# Mutating an antibody Fv against the Fe-S cluster assembly protein HesB

The surface that the antibody covered on HesB, an Fe-S cluster assembly protein from Intrasporangium sp., was made up of several β-strands, the loops beside them and a short helical stretch. It mixed hydrophobic side chains with acidic and other polar ones. Every structure and every effect on binding described here came from computation, so each is a plausible estimate and none is a measurement.

The target, possibly one domain of the full protein: MLTLTEKAQAAVQGLTKDVEQPSAGLRIASEQDQLAVSVVTQPQPSDVVVDAGDARVYIAQDTAAVLDDQILDAAQTPEGVGFTLRTTV

The starting Fv: VH: QVQLVQSGSELKKPGASVRISCKASGYTFTDHSMNWVRQAPGQGLEWMGWINMDILLITYAQAFTGRFVFSLDTSVNTAYLQINSLEAGDTAVYYCARGLTPRSPEIDYWGQGTLVTVSS VL: QSALTQPPSASGSPGQSVTISCTGTSSDPKAFKSFSWYQQHPGSAPKLIIYETSKRPSGVPDRFSGSKSGNTASLTVSGLQAEDEADYYCSSELNPITLVFGGGTKLTVL

The predicted pose of the binder on its target:
């Protein structure tokens, strides 16, 4: 299961805070064998729900295994919020 | 002409840090991903990770999840690799390498490489 | 241990053909869909020879060709010339966030 640092949880909350729907979250999927990330108003029926504290993160079913051993972190950059993936230990 | 021009060779002691720059020209910087690749003396190519430019996502290969930091400065079309707490085993040539698209790591152009030597 | 396996060496005489294999070890049907090949002469950076399994970038001679069958990619160098003596690396995506290189093949032209 993908895990989020506290910084990543805060970053996801910041990206989704102006969306009024209570199920709004960040969705991670593969589109044409390439990773895509979007803000969505709700998950798809088969999405994996990630334990992200107060943040809402959804992973498309066919993408979940790719992220299973990853830690999502975030940092502020001159270009805006950037995300990183690192393997668990 | 697509060019990736890297900073010059470095001689460092164990425990120091180094930052390698990779300045891109001849294309729109954010239209292509950027990879970092290591090659230790006499060894093969080792993928360190990449930056997906479509979503600003940095991914590190498992062996590089600690002391290695990728970053960008898009105002000067430059990617950076920082290596902290250098060890003798970090002695290698480090390449930046451009992806075919902003969201795929498949490589088409390489920098000239930067030799980092870590010696007591 | 790389997830892409290449023979450590290959050889041929001038004018002959040599094929270098690259085999993926993952059983995931979404892994290794497309392969790239890189040529590296001593002291130089790698250079792209084949992308998207079989395509040649501009400036690469048509005596270099690529193909795949299942998880095995092949680079064929026909009409061998002395300058073809180099190390050759395959690469492919294991998944949408991970690229892998083969261990490399040293091609000798005898």
């Amino acid at each position: 299961m993908l895990t989020l640092t506290e910084k990543a949880q805060a970053a996801v909350q910041g990206l989704t805070k102006d969306v009024e729907q209570p199920s709004a979250g960040l969705r991670i999927a593969s589109e044409q064998d390439q990773l895509a990330v979007s803000v969505v108003t709700q998950p798809q029926p088969s999405d994996v729900v990630v334990d992200a504290g107060d943040a809402r993160v959804y992973i498309a079913q066919d993408t979940a295994a790719v992220l299973d051993d990853q830690i999502l972190d975030a940092a502020q950059t001159p270009e805006g919020v950037g995300f990183t993936l690192r393997t668990t230990v | 002409q697509v060019q990736l021009v890297q900073s010059g060779s470095e001689l460092k002691k164990p425990g120091a840090s180094v930052r390698i720059s990779c300045k891109a020209s001849g294309y729109t910087f954010t239209d292509h991903s950027m990879n970092w690749v290591r090659q230790a003396p006499g060894q093969g190519l080792e993928w360190m990770g990449w930056i997906n430019m479509d979503i600003l996502l940095i991914t590190y290969a498992q062996a590089f999840t600690g002391r290695f930091v990728f970053s960008l400065d898009t105002s000067v079309n430059t990617a950076y690799l920082q290596i902290n707490s250098l060890e003798a085993g970090d002695t290698a040539v480090y390449y930046c390498a451009r992806g075919l698209t902003p969201r795929s790591p498949e490589i088409d152009y390489w920098g000239q490489g930067t030799l980092v030597t870590v010696s007591s | 241990q790389s997830a892409l396996t290449q023979p450590p060496s290959a050889s041929g005489s001038p004018g002959q053909s040599v094929t270098i294999s690259c085999t993926g070890t993952s059983s995931d049907p979404k892994a290794f869909k497309s392969f790239s090949w890189y040529q590296q002469h001593p002291g130089s950076a790698p250079k792209l020879i084949i992308y998207e399994t079989s395509k040649r970038p501009s400036g690469v001679p048509d005596r270099f060709s690529g193909s795949k069958s299942g998880n095995t990619a092949s680079l064929t160098v026909s009409g061998l010339q002395a300058e073809d003596e180099a190390d050759y690396y395959c690469s492919s995506e294991l998944n949408p966030i991970t690229l892998v290189f083969g261990g490399g093949t040293k091609l000798t032209v005898l």

HC and LC denote the antibody's heavy and light chains, each numbered sequentially and not by an antibody numbering scheme. At the start, HC CDR-H2 and the adjoining framework paired through backbone hydrogen bonds with the target strand carrying Phe83 and Leu85. LC CDR-L3 lay against target Val66 and its surroundings, while CDR-L1 and CDR-H3 supplied polar contacts. A script chose the mutations, and each design was built on and compared with the incumbent, the best design up to that point.

## Design 1: HC p.Ile58Thr

HC Ile58, in CDR-H2, made backbone hydrogen bonds with target Phe83 and Leu85 and packed against target Thr84. With threonine here, the Fv was more likely to bind, by the model, and it became the incumbent.

Thr58 preserved all these interactions, while HC Leu56 gained contact with target Gly82 and LC Pro96 with target Leu35. Threonine is β-branched like isoleucine and suits a strand, but is smaller and more polar. It may have been a better neighbor for target Thr84.

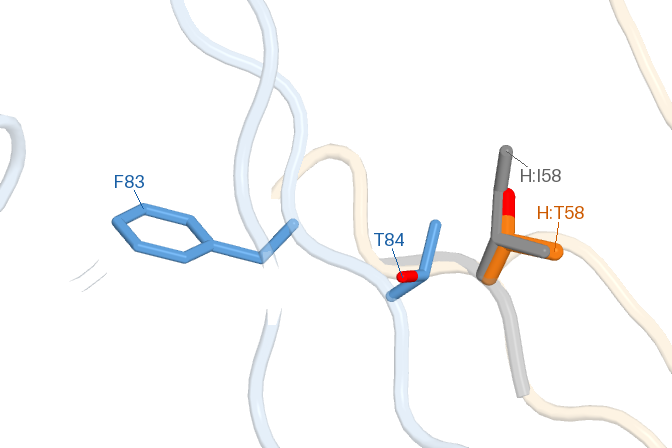
HC p.Ile58Thr beside target Phe83 and Thr84, with the old side chain in gray, the new one in orange and target residues in blue. Dashes in these pictures mark polar contacts in a single prediction; some don't hold up in repeat predictions, and the text doesn't count them.

## Design 2: HC p.Leu56Ile + LC p.Ile97Phe

HC Leu56 touched target Glu79 and Gly82 and shared a backbone hydrogen bond with target Phe83. LC Ile97, in CDR-L3, rested on target Leu35, Val66 and Leu85. The model judged the double mutant far less likely to bind, and the incumbent stood.

No reliable arrangement of the complex emerged. Branching closer to the HC backbone or extra bulk in the LC could have been responsible, and this design alone could not separate them.

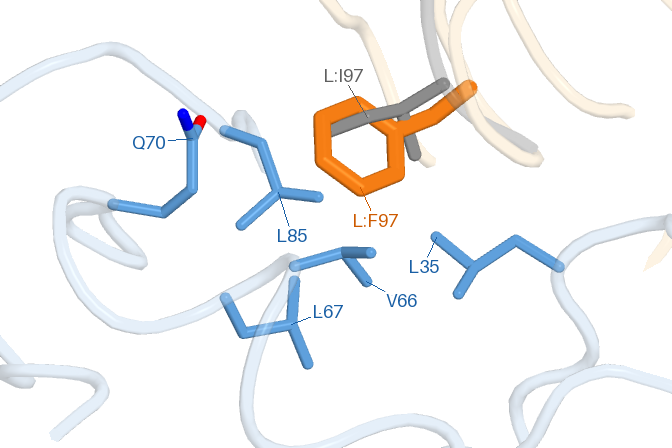
LC p.Ile97Phe with target Leu35, Val66, Leu67, Gln70 and Leu85.

## Design 3: LC p.Lys33Arg + LC p.Ile97Val

LC Lys33, in CDR-L1, packed against target Asp33 and formed a salt bridge with it, while LC Ile97 occupied the hydrophobic patch just described. These conservative mutations left the Fv less likely to bind, by the model, and were dropped.

Arg33 kept the packing and the salt bridge. Val97 still reached target Leu35 but no longer Val66 or Leu85, and HC Ile55 newly touched target Leu35. An underfilled patch was a plausible cause, although the arginine could not be cleared.

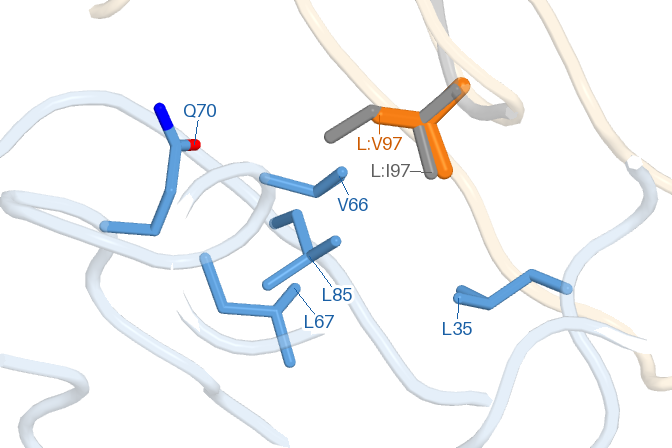
LC p.Ile97Val with target Leu35, Val66, Leu67, Gln70 and Leu85.

## Design 4: LC p.Ile97Phe

Here LC Ile97, which bridged target Leu35, Val66 and Leu85, was the only residue replaced. Predicted binding became far less likely, so isoleucine stayed.

Phe97 retained those partners and added target Leu67 and Gln70, but LC Pro96 lost target Val66 and HC Tyr60 lost target Arg86. The ring may have wedged its neighbors out of place: touching more of the target did not mean fitting it better. This mutation was harmful enough alone to be a likely contributor to the result of design 2.

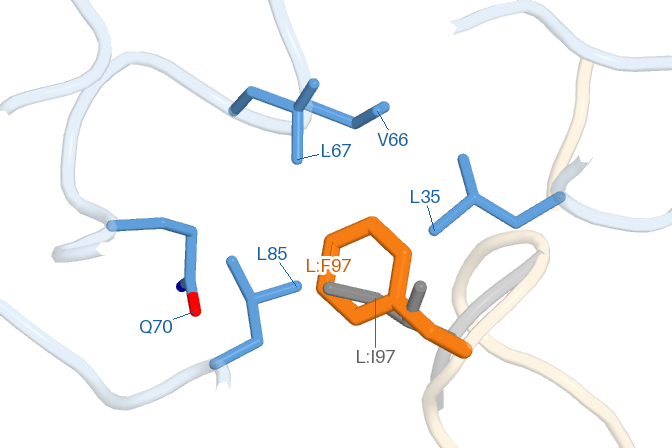
LC p.Ile97Phe among target Leu35, Val66, Leu67, Gln70 and Leu85.

## Design 5: LC p.Lys33Ile

This mutation replaced LC Lys33, the salt-bridge partner of target Asp33, with an uncharged, branched residue. By the model, the design was less likely to bind than the incumbent, which was retained.

Ile33 made no lasting contact with the target, and HC Tyr60 again parted from target Arg86. The loss probably reflected the value of a long, positive side chain facing the carboxylate.

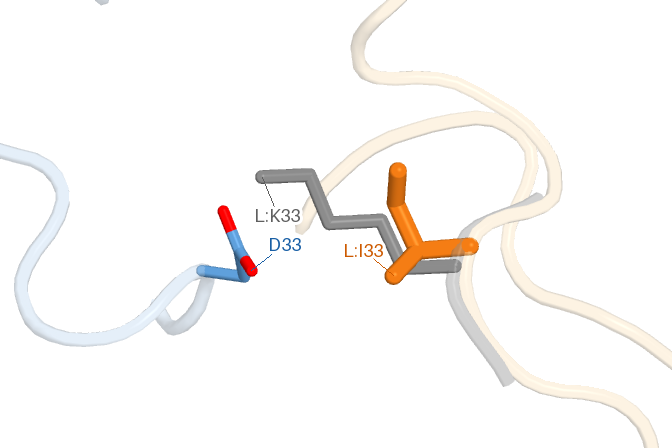
LC p.Lys33Ile and target Asp33.

## Design 6: LC p.Pro96Gly

LC Pro96, in CDR-L3, packed against target Asp33, Gln34, Leu35 and Val66. The glycine variant was far less likely to bind in the prediction and was discarded.

The model could not place the Fv with confidence. Glycine offers no side chain for packing and loosens the backbone, and either effect could have unsettled the loop.

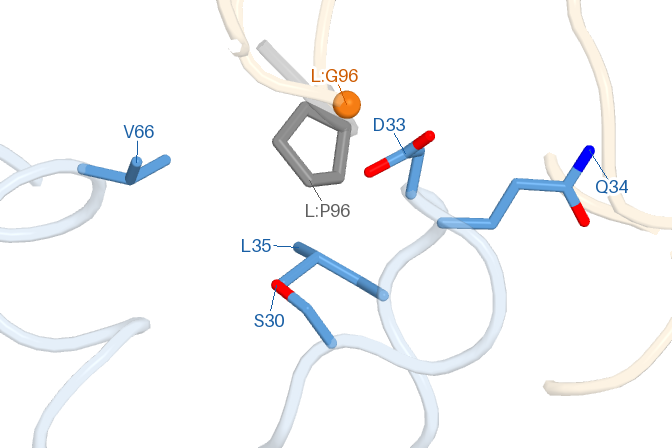
LC p.Pro96Gly with target Ser30, Asp33, Gln34, Leu35 and Val66.

## Design 7: HC p.Leu57Trp

HC Leu57 lay within the paired stretch of CDR-H2, its side chain against target Phe83, Thr84 and Leu85. Tryptophan made binding far less likely, according to the model, and the incumbent was unchanged.

There was no dependable complex to inspect. The indole was presumably too large to fit while the two backbones stayed within hydrogen-bonding distance.

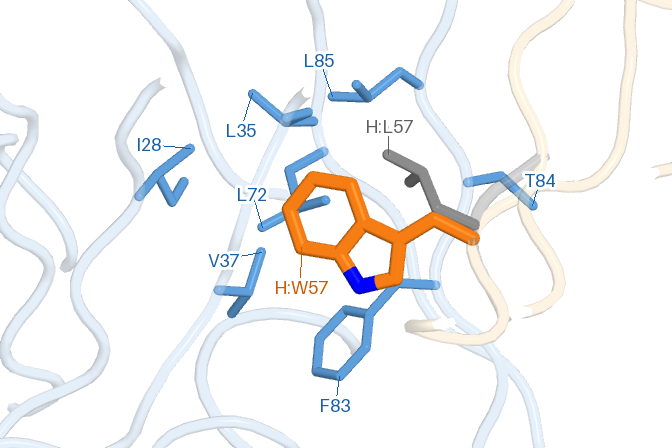
HC p.Leu57Trp with target Ile28, Leu35, Val37, Leu72, Phe83, Thr84 and Leu85.

## Design 8: HC p.Leu56His + HC p.Leu57Phe

These adjacent HC leucines together covered target Glu79 and the strand from Gly82 to Leu85. With both replaced by rings, the modelled chance of binding fell sharply, and neither mutation was kept.

The Fv again found no well-defined position. Crowding at HC position 57 would agree with the tryptophan result, but the histidine might also have contributed.

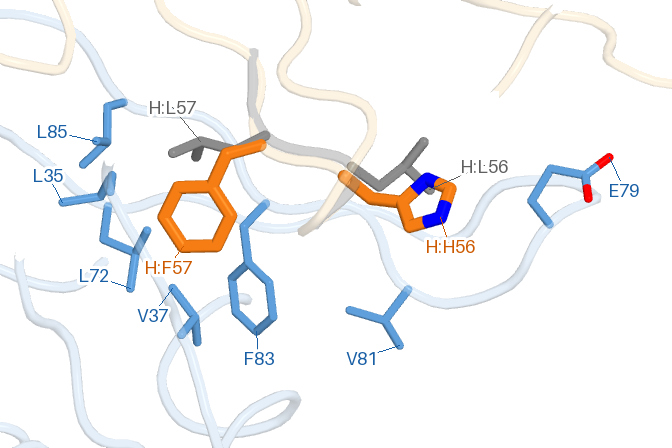
HC p.Leu56His + HC p.Leu57Phe with target Leu35, Val37, Leu72, Glu79, Val81, Phe83 and Leu85.

## Design 9: HC p.Asp54Ala + LC p.Thr53Asn

Neither HC Asp54, in CDR-H2, nor LC Thr53, in CDR-L2, had a persistent contact with the target. The model found the pair more likely to bind, and both mutations entered the incumbent.

The new residues also stayed clear of the target, while HC Leu56 lost target Gly82 and LC Pro96 lost target Leu35. The contacts did not explain the gain. Removing a negative charge near an acidic surface might have helped, but neither mutation was tested alone.

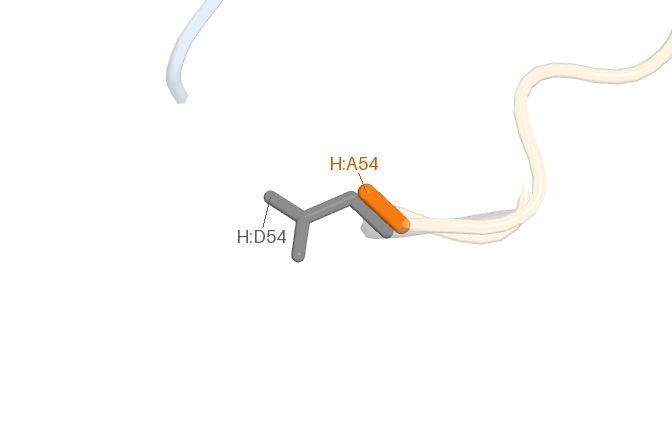
HC p.Asp54Ala, with no target residue close enough to be drawn.

## Design 10: LC p.Glu93Pro

LC Glu93, in CDR-L3, only grazed target Asp33. Proline gave a design that was more likely to bind, by the model, and it took over as the incumbent.

Pro93 had no stable target contact, but LC Pro96 regained target Leu35. The mutation may have relieved repulsion between carboxylates, stiffened the loop in a useful shape, or both.

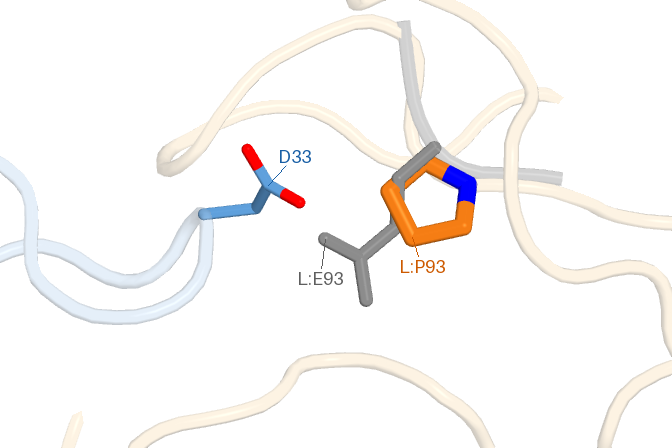
LC p.Glu93Pro and target Asp33.

## Design 11: HC p.Leu56Phe + HC p.Leu57Tyr

In this incumbent, HC Leu56 touched target Glu79 and hydrogen-bonded to the backbone of target Phe83, while HC Leu57 still lay along target Phe83 to Leu85. The aromatic pair was predicted to be far less likely to bind and was set aside.

No trustworthy complex was obtained. As in designs 7 and 8, a ring at HC position 57 was the natural suspect, though Phe56 could have shared the blame.

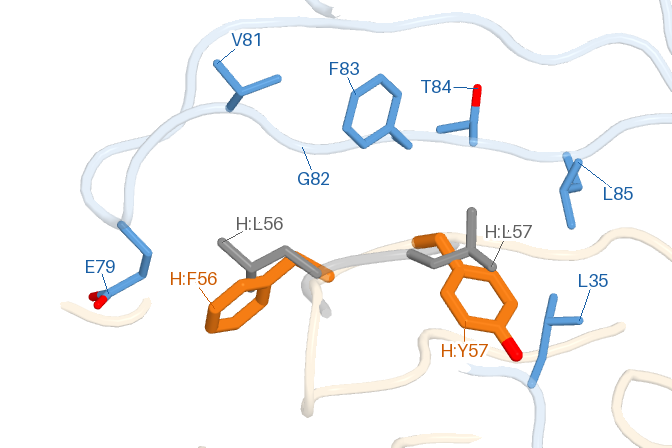
HC p.Leu56Phe + HC p.Leu57Tyr with target Leu35, Glu79, Val81, Gly82, Phe83, Thr84 and Leu85.

## Design 12: HC p.Leu56His + HC p.Arg103Tyr

HC Arg103, in CDR-H3, now formed a salt bridge with target Glu31 and packed against target Gln34. It was replaced along with HC Leu56, the neighbor of target Glu79 and Phe83. The model rated the result less likely to bind, so the incumbent remained.

His56 kept the backbone bond but lost target Glu79, and Tyr103 kept target Gln34 but lost the salt bridge. HC Thr74 also lost its backbone hydrogen bond to target Glu79, and LC Ile97 its contact with target Gln70. Either mutation could have been costly. Since His56 allowed a defined complex here, Phe57 became the likelier cause of the collapse in design 8.

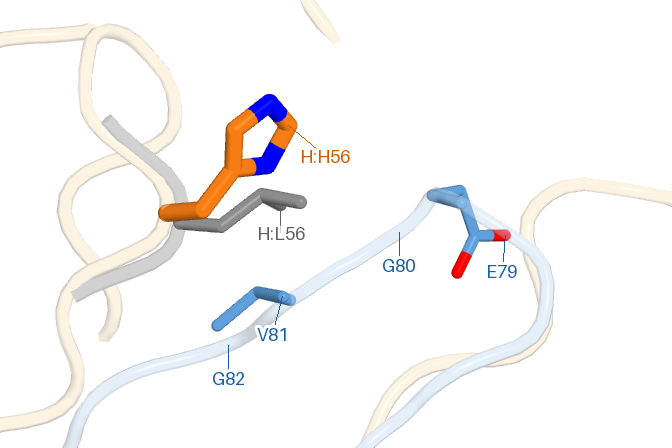
HC p.Leu56His with target Glu79, Gly80, Val81 and Gly82.

## Design 13: HC p.Thr101Asp + LC p.Pro96Val

HC Thr101, in CDR-H3, just brushed target Gln34, and LC Pro96 packed against target Asp33, Gln34, Leu35 and Val66. By the model, this combination was more likely to bind, and it became the incumbent.

Asp101 hydrogen-bonded to target Gln34, and HC Thr65 gained packing against target Thr87. Val96 kept the proline's partners apart from Val66, which suggested that a compact side chain mattered more than the ring itself. The new hydrogen bond was an attractive explanation, but the credit belonged to the pair.

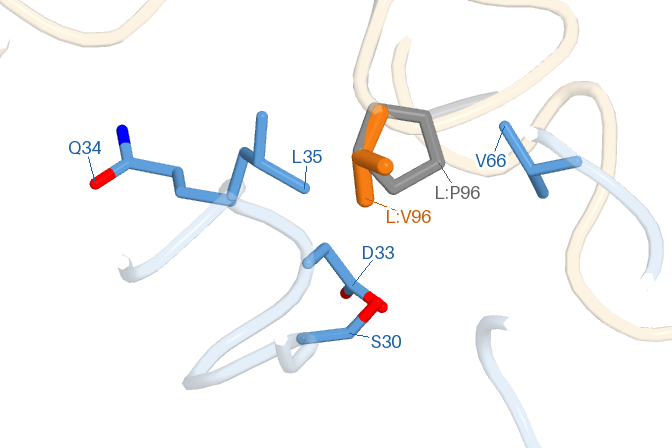
LC p.Pro96Val with target Ser30, Asp33, Gln34, Leu35 and Val66.

## Design 14: HC p.Arg103Asp + HC p.Ser104Leu

HC Arg103 was at this stage hydrogen-bonded to and packed against target Gln34, which HC Ser104 scarcely reached. The mutations lowered the predicted likelihood of binding and were not carried forward.

Asp103 reproduced the arginine's contacts, Leu104 packed against target Gln34, and HC Ile55 reached target Leu35. However, HC Asp101 lost its hydrogen bond. Another carboxylate near Asp101 and target Glu31 and Asp33 may have been repulsive, or the leucine may have shifted the loop.

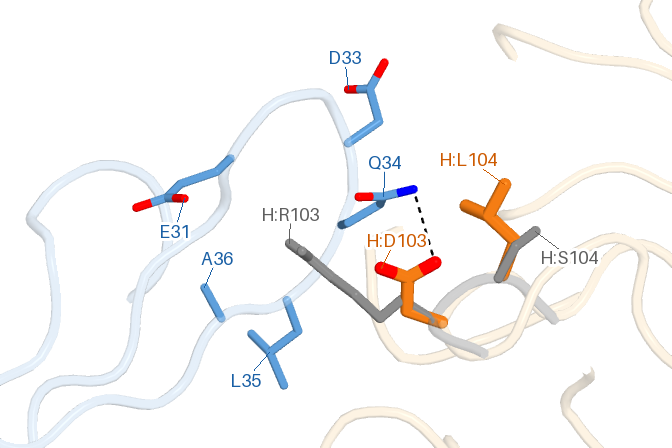
HC p.Arg103Asp + HC p.Ser104Leu with target Glu31, Asp33, Gln34, Leu35 and Ala36.

## Design 15: HC p.Leu57Pro

HC Leu57 still packed against target Phe83, Thr84 and Leu85, flanked by residues bonded to that strand's backbone. The proline variant was far less likely to bind, by the model, and the incumbent held.

No convincing placement was found. Proline lacks an amide hydrogen and disrupts strands, so it probably spoiled both the pairing and the packing. With the aromatic variants, this suggested that the position needed both the right size and a regular backbone.

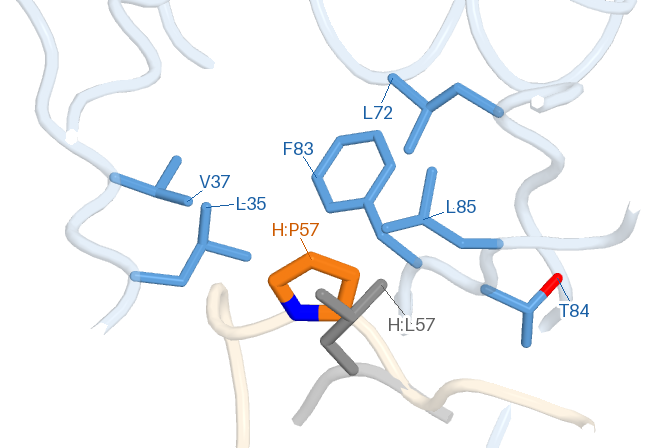
HC p.Leu57Pro with target Leu35, Val37, Leu72, Phe83, Thr84 and Leu85.

## The final design

Design 13 was the best overall, carrying HC p.Asp54Ala + HC p.Ile58Thr + HC p.Thr101Asp + LC p.Thr53Asn + LC p.Glu93Pro + LC p.Pro96Val. The model found it far more likely to bind than the starting Fv and predicted its interface with confidence.

The final Fv: VH: QVQLVQSGSELKKPGASVRISCKASGYTFTDHSMNWVRQAPGQGLEWMGWINMAILLTTYAQAFTGRFVFSLDTSVNTAYLQINSLEAGDTAVYYCARGLDPRSPEIDYWGQGTLVTVSS VL: QSALTQPPSASGSPGQSVTISCTGTSSDPKAFKSFSWYQQHPGSAPKLIIYENSKRPSGVPDRFSGSKSGNTASLTVSGLQAEDEADYYCSSPLNVITLVFGGGTKLTVL

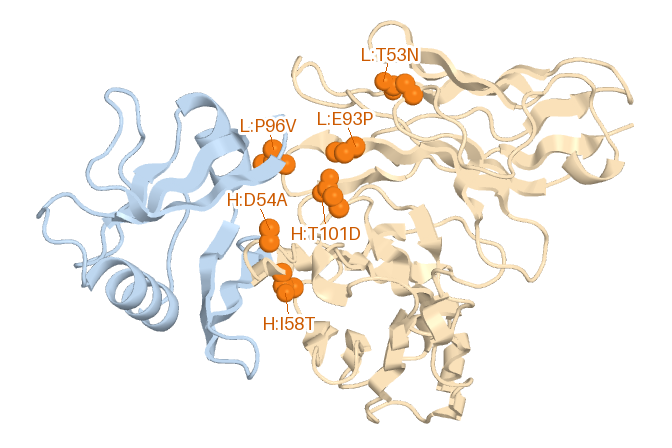
The whole final complex, with the target in pale blue, the Fv in pale orange and side chains that differ from the start as orange spheres.

## What the predictions favored on this target

The predictions favored a binder that paired its backbone with target Phe83 and Leu85 through HC positions 56, 58 and 60. Leucine was preferred at HC 57 and threonine over isoleucine at HC 58. Leucine was retained at HC 56, although alternatives were tried only in combinations. On the hydrophobic patch around target Leu35, Val66 and Leu85, the model favored isoleucine at LC 97, beside a compact valine or proline at LC 96.

Around this core, the preferred design placed LC Lys33 against target Asp33, and HC Asp101 and Arg103 against target Gln34. The salt bridge from LC Lys30 to target Asp62 and the HC framework contacts with target Glu79, Arg86 and Thr87 were also present but were never mutated.

The predictions argued against aromatic residues or proline at HC 57, phenylalanine at LC 97, glycine at LC 96 and loss of the positive charge at LC 33. More tentatively, they disfavored replacing HC Arg103 and leaving acidic side chains without a partner near the target's own carboxylates.